# Swapping side chains on a minibinder for Rpo4

The target was Rpo4, a subunit of the archaeal DNA-directed RNA polymerase.

Target sequence: MAKYLTLAEVKDILREENEKRDLNSLQKSALAHAEEFAKLSAEDSRKLVEELMQLDFVDERHAVKIADILPIHPDQVRVLYTKEKIVLPPEDIKKILDIVAKYI

Its site was mostly helical, with hydrophobic side chains such as L7, V10, L14, F37 and I69 among charged ones such as E36, D68 and D75. The 71-residue binder met it mainly through its first helix, with a few contacts from the second.

Starting binder: DLKEKLDLIKITLMVFESTATNIEVRIIIAIKNKDKDKLKKLVKRLTKVLNKIDDLEDAAQDVKDELKKEQ

Predicted structure:
Amino acid sequence: MAKYLTLAEVKDILREENEKRDLNSLQKSALAHAEEFAKLSAEDSRKLVEELMQLDFVDERHAVKIADILPIHPDQVRVLYTKEKIVLPPEDIKKILDIVAKYI
Amino acid sequence: DLKEKLDLIKITLMVFESTATNIEVRIIIAIKNKDKDKLKKLVKRLTKVLNKIDDLEDAAQDVKDELKKEQ
């Protein structure tokens, strides 16, 4: 069960809201940022989250961050885990990067 | 209504939190590449995003407080 939304999913929600009413300044800014940073469709971003979560060390929170970032380098993966004080072994980082590579 | 307003604030926060994380990743790469100009621009951009997050967190709390008064 999804407890977190990807940036691409949030982008679609904001686009829908923008069709219904004028967004305020912060909401317009948020939509502009989502348009810039969300590289996958909402559908593909969710598929990536689900595939990442097949890895037993990846929870949904980190799967969503990974799907939002689309890392191509080990350091990009490490940054996502540094705040948690988690150090992933290189083989686990490679597993993440291999899955992400399917969506780039 | 207040619940819809809160939901929209939360959605807006999700965007800026994701944006902040993305910029933080880009900052690490700029440091490794020794790209001082990109680093300076990214730090400035991150600061603006963090300020927006603070504003939205305050707005969300105000709405939560109003919801308690109506309950």

All structures and outcomes here were computed by a model, and none was tested experimentally. Each round began from the best design so far and was compared with it.

## Round 1: E24A/I29R

In the binder's first helix, E24 grazed target K83 and I29 packed against target Q76. The interface after these swaps was predicted to be far less stable. No reliable pose emerged, so the contacts could not explain why, and the starting design stayed.

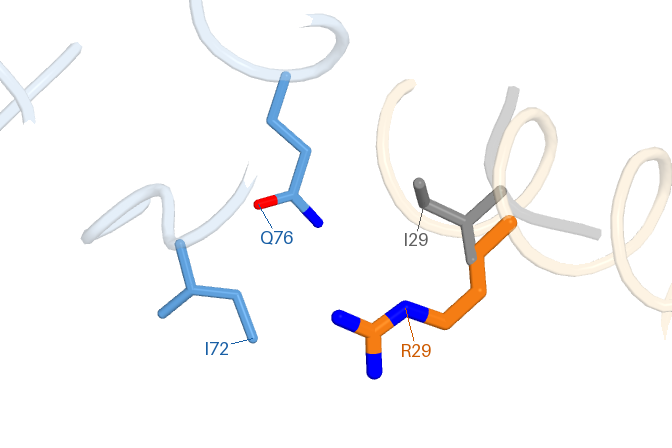
I29R near target I72 and Q76, with the old side chain gray, the new one orange and target residues blue. Dashes in these pictures mark polar contacts in a single prediction; the text counts only contacts that most of the models share.

## Round 2: I11Q

Binder I11, also in the first helix, rested on target I13 and L14. The I11Q variant was expected to bind far less avidly and was dropped. Glutamine kept only the I13 contact, and binder V25 lost target I69. A polar amide probably covered this hydrophobic patch poorly.

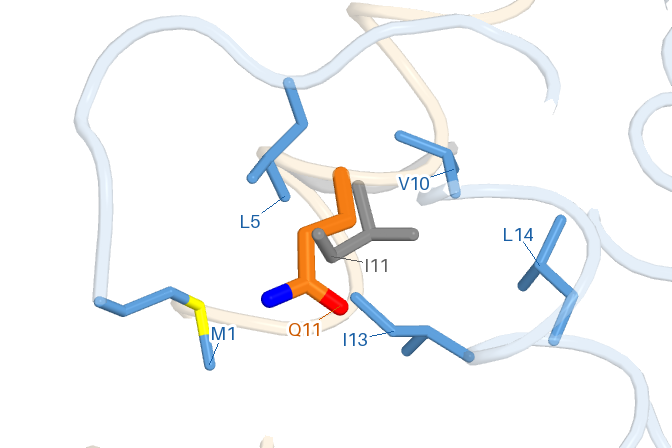
I11Q beside target V10, I13 and L14.

## Round 3: L8N/S18N/I29N/K52Y

Binder L8 lay against target E17 and Q27, while S18 touched target L7 and hydrogen-bonded to D68. Binder I29 met target Q76, and K52, in the second helix, met target L26.

Predicted affinity came out far behind, so nothing was kept. Binder N18 preserved serine's contacts, but N8 and Y52 found no steady partner and N29 only brushed Q76. Lost packing was a likely cause, though no single swap could be blamed.

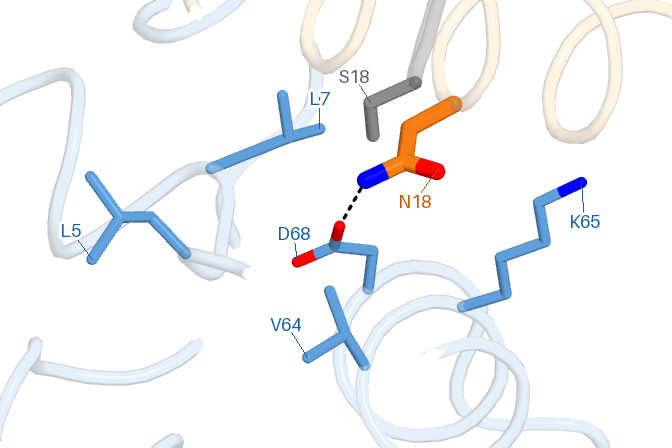
S18N beside target L7 and D68.

## Round 4: S18N/L56R

The swap at binder S18, the partner of target L7 and D68, was now paired with one at second-helix L56, which rested on target L26. Modelled binding weakened greatly, and the pair was discarded.

Both new residues kept the old contacts, yet binder L8 lost target E17 and Q27, and binder M14 lost target V10. The first helix may have sat less snugly despite the surviving hydrogen bond.

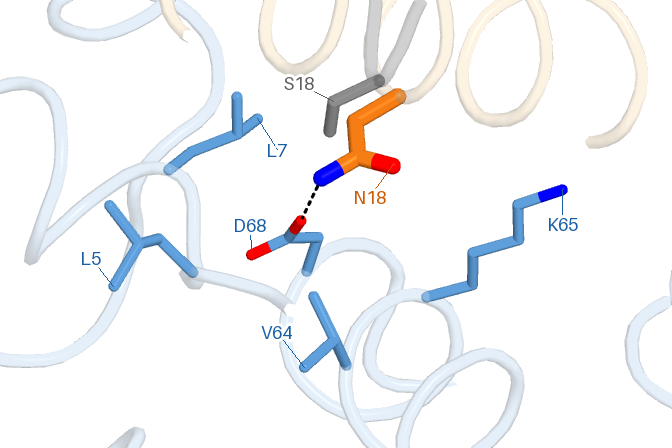
S18N among target L5, L7, K65 and D68.

## Round 5: M14Q/F16Y/E24Q/K32G

Binder M14 covered target L5 and V10, and F16 lay on target S29, A30 and H33. Binder E24 skimmed target K83, while K32 formed a salt bridge with target D75.

With these swaps installed, the model predicted a far inferior binder, which was set aside. Binder Q14 hydrogen-bonded to the backbone of target L5, and Y16 to target S29 and the backbone of L26 and A30. However, Q14 lost V10, while Q24 and G32 had no steady contacts. The new bonds, which must compete with water, apparently did not repay the lost packing and salt bridge.

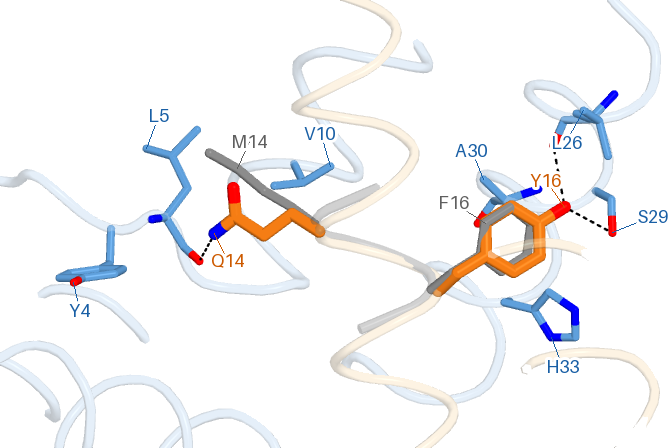
F16Y and M14Q near target L5, V10, L26, S29, A30 and H33.

## Round 6: M14L/F16D/S18K/I29K

Binder M14 had touched target L5 and V10; F16, target S29, A30 and H33; S18, target L7 and D68; and I29, target Q76. The resulting interface was computed to be far less stable and was rejected. It had no trustworthy pose, but three new charges at packed positions may have been costly to bury.

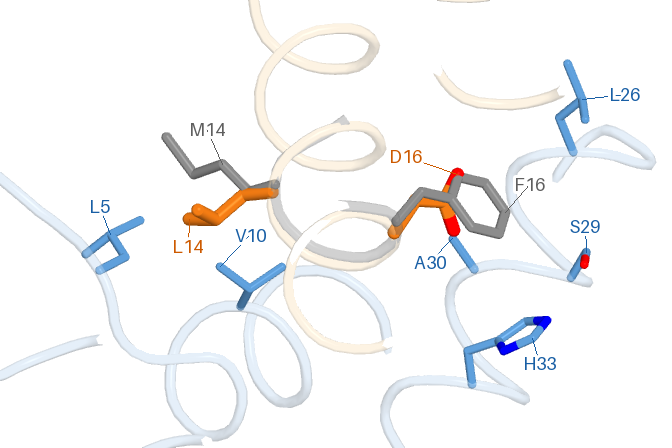
M14L and F16D laid onto the earlier design's pose, near target L5, V10, S29, A30 and H33.

## Round 7: T12H/S18L/E24W/V25Q

Binder T12 lightly touched target L26, Q27 and A30, as E24 did target K83. Binder S18 bonded to target D68, and V25 nestled against target I69, Q76 and V79.

This variant was predicted to bind far less avidly and went no further. The model could not place it confidently. Losing the serine hydroxyl and making position 25 polar were both possible causes.

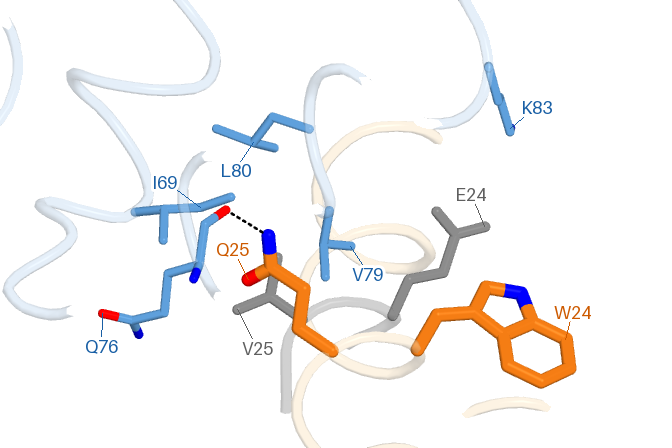
V25Q and E24W near target I69, Q76, V79 and K83.

## Round 8: R26E/V49T

Binder R26 leaned on target F37, and second-helix V49 brushed target H33. Computed affinity came out plainly behind, so the starting design remained.

Neither new residue held a steady contact. Arginine can lie along an aromatic ring, whereas glutamate is shorter and might have been repelled by nearby target E36.

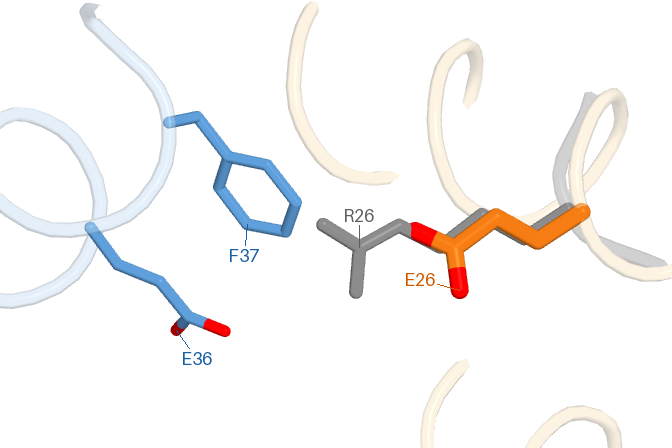
R26E beside target E36 and F37.

## Round 9: E24K/R45I

Binder E24 sat at the edge of target K83. From the second helix, R45 formed a salt bridge with target E36 and packed against F37.

Binding was predicted to weaken sharply, and both swaps were dropped. No dependable pose was found. Isoleucine could not form the salt bridge, and lysine may have repelled K83.

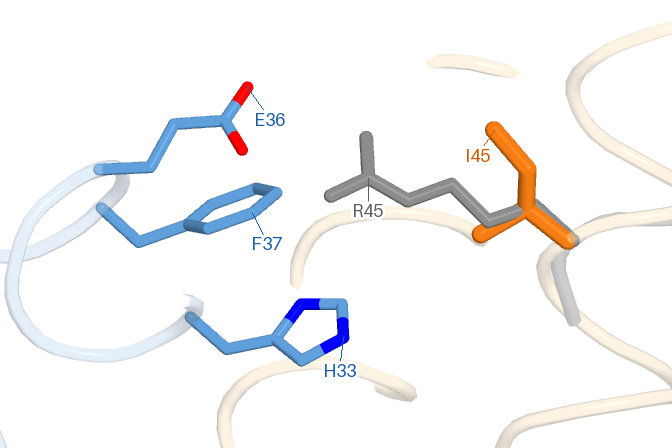
R45I near target H33, E36 and F37.

## Round 10: I11L/T19I

Binder I11 contacted target I13 and L14, and T19, two turns along, contacted target H33 and F37. With both swaps installed, the model predicted a superior binder, which became the best design so far.

Binder L11 packed against target V10 and I13, and I19 kept threonine's partners, although binder T21 lost target I69. Leucine's shape may have fitted better, or replacing a hydroxyl with hydrocarbon may have suited the aromatic rings.

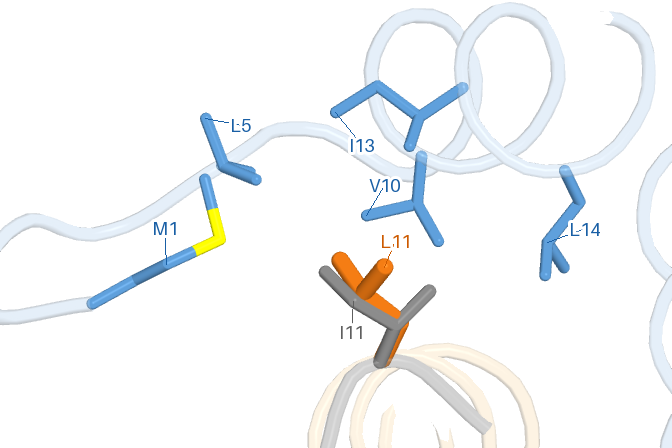
I11L beside target V10, I13 and L14.

## Round 11: V15A

Binder V15 sat among target L7, V10, A30 and A34. The interface after V15A was predicted to be more stable, and the swap was carried forward.

Alanine only grazed L7, V10 and A30, while binder I23 gained a contact with target F37. Valine may have been too bulky for the helix to settle, and alanine also favors helix formation.

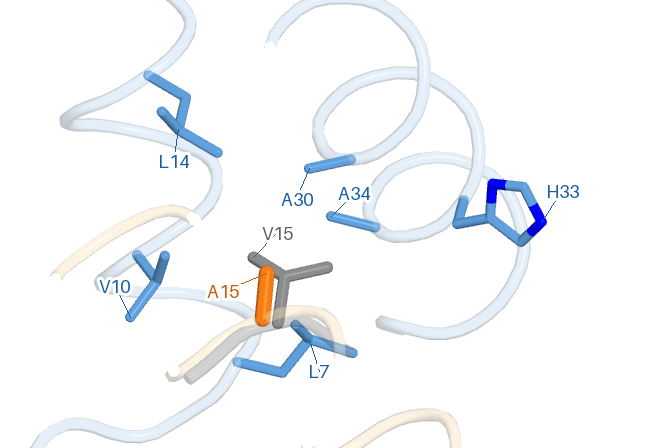
V15A among target L7, V10, A30 and A34.

## Round 12: L8I/N22I

Binder L8 met target E17 and Q27, and N22 met target F37 and I69. The variant was expected to bind about as well as the best design so far and was not adopted.

Binder I8 kept leucine's partners, I22 added target D68, and binder I19 and V25 picked up target L7 and I69, respectively. However, binder E4 came close to the like-charged target E17, which may have offset the extra packing.

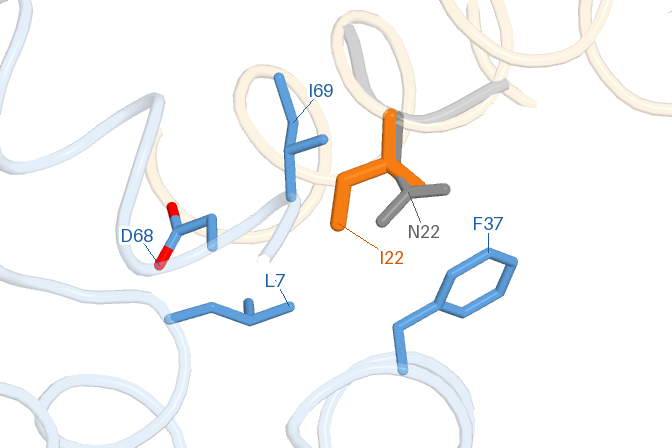
N22I near target F37, D68 and I69.

## Round 13: D7M

Binder D7, early in the first helix, had no steady target partner. Predicted affinity came out about even, and aspartate stayed. Methionine found no partner either, suggesting that this position lay outside the working interface.

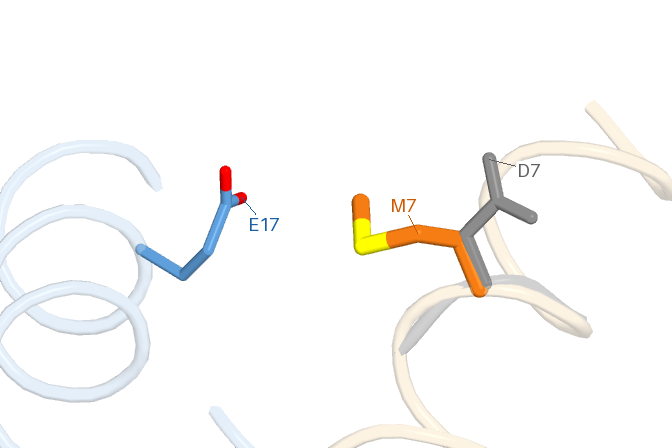
D7M with target E17.

## Round 14: L8V/F16V/I23V/R45Q

Binder L8 packed against target E17 and Q27, F16 against target S29, A30 and H33, and I23 against target F37. Binder R45 paired with target E36.

Modelled binding weakened greatly, and the set was rejected. The pose shifted: binder V8 and V23 made only glancing contacts, V16 moved to target L26, and Q45 traded the salt bridge for a hydrogen bond to target H33. Shrinking several side chains together probably removed support for the original seating.

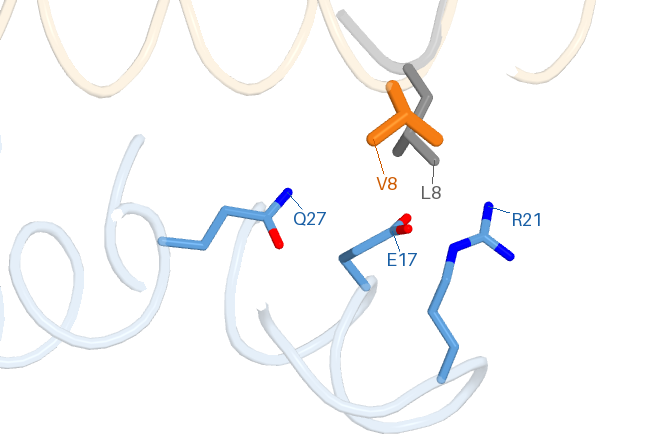
L8V near target E17, R21 and Q27, with the old binder laid onto the new pose.

## Round 15: A15N/F16Y/N22R/L56G

Binder A15 skimmed target L7, V10 and A30, while neighboring F16 lay on target S29, A30 and H33. Binder N22 touched target F37 and I69, and L56 touched target L26.

These swaps gave a far inferior predicted binder and were discarded. Without a credible pose, crowding at positions 15 and 22 was only a guess at the cause.

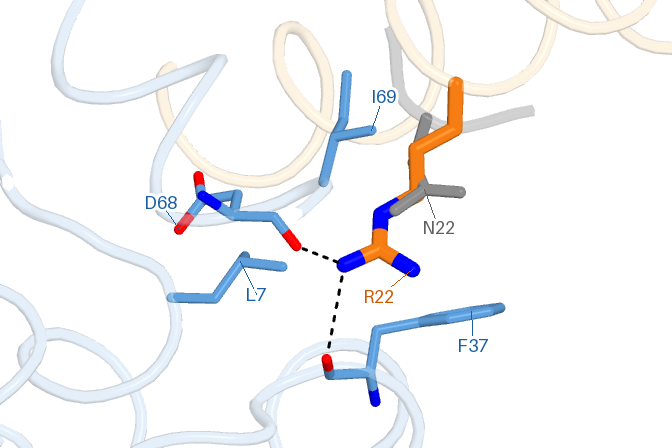
N22R near target L7, F37, D68 and I69.

## Round 16: K5E/N22I/I29M/A59Q

Binder K5 and second-helix A59 had no steady partners. Binder N22 met target F37 and I69, and I29 met target Q76. The new interface was computed to be more stable, and all four swaps were kept.

Binder I22 again added target D68, M29 reached target H73 as well as Q76, and Q59 brushed target N24 and L26. Binder E5 remained free, I19 gained target L7, and V25 exchanged target V79 for I69. Broader packing plausibly helped, but N22I had also appeared in round 12's tie, and no swap was isolated.

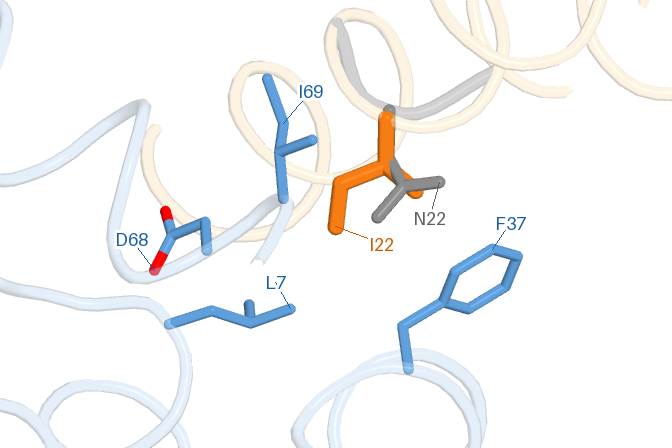
N22I among target L7, F37, D68 and I69.

## Round 17: L11E/T12E/A15T/R45K

Binder L11 now covered target V10, I13 and L14, and T12 met target Q27. Binder A15 grazed target L7, V10, L14 and A30, while R45 engaged target E36 and F37.

The variant was predicted to bind far less avidly and was dropped. Binder E11 lost steady contact, E12 moved to target L26, T15 still only grazed the target, and K45 kept the salt bridge but lost F37. The hydrogen bond from binder S18 to target D68 also vanished. As in round 2, a polar residue at position 11 probably suited the hydrophobic patch badly.

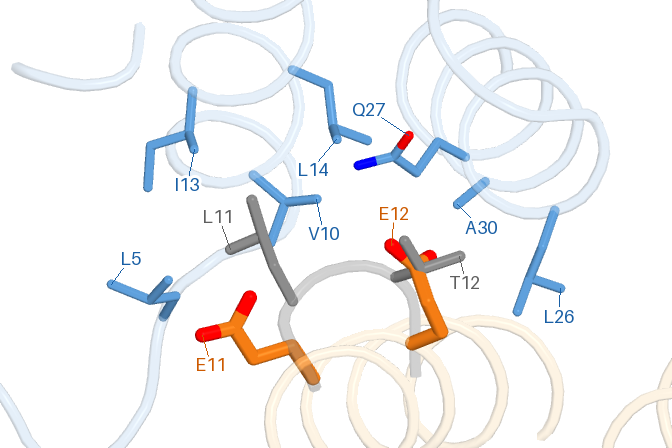
T12E and L11E near target V10, I13, L14, L26 and Q27.

## What this target wanted

The best design overall came from round 16 and carried K5E/I11L/V15A/T19I/N22I/I29M/A59Q. Its predicted binding was far better than that of the start, and its interface was modelled with confidence.

Final binder: DLKEELDLIKLTLMAFESIATIIEVRIIMAIKNKDKDKLKKLVKRLTKVLNKIDDLEDQAQDVKDELKKEQ

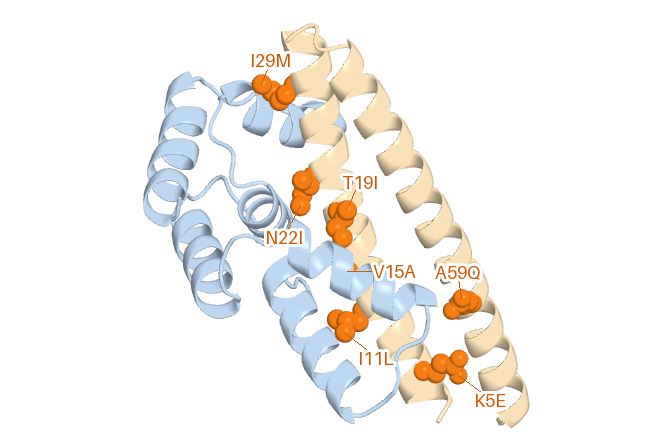
The final complex, with the target pale blue, the binder pale orange and side chains that differ from the start as orange spheres.

The predictions favored a largely hydrophobic face on the binder's first helix. Single swaps gave the clearest evidence: position 11 preferred a hydrophobic side chain against target I13 and L14, and position 15 preferred alanine to valine.

Evidence from grouped swaps was less direct. It favored isoleucine at binder 19 and 22 beside target F37, and methionine at 29 against target H73 and Q76. It also supported retaining binder M14 over target L5 and V10, aromatic F16 beside target H33, and aliphatic residues at 8, 25 and 56.

Polar groups were favored where they had specific partners: binder S18 with target D68, K32 with target D75, R45 with target E36 and, in the final model, E24 with target K83. Binder R26 supplied further packing on target F37.

The predictions argued against polar or charged swaps at the hydrophobic positions, extra bulk at 15, reversed charges at 24 or 26, and trading established packing for new hydrogen bonds.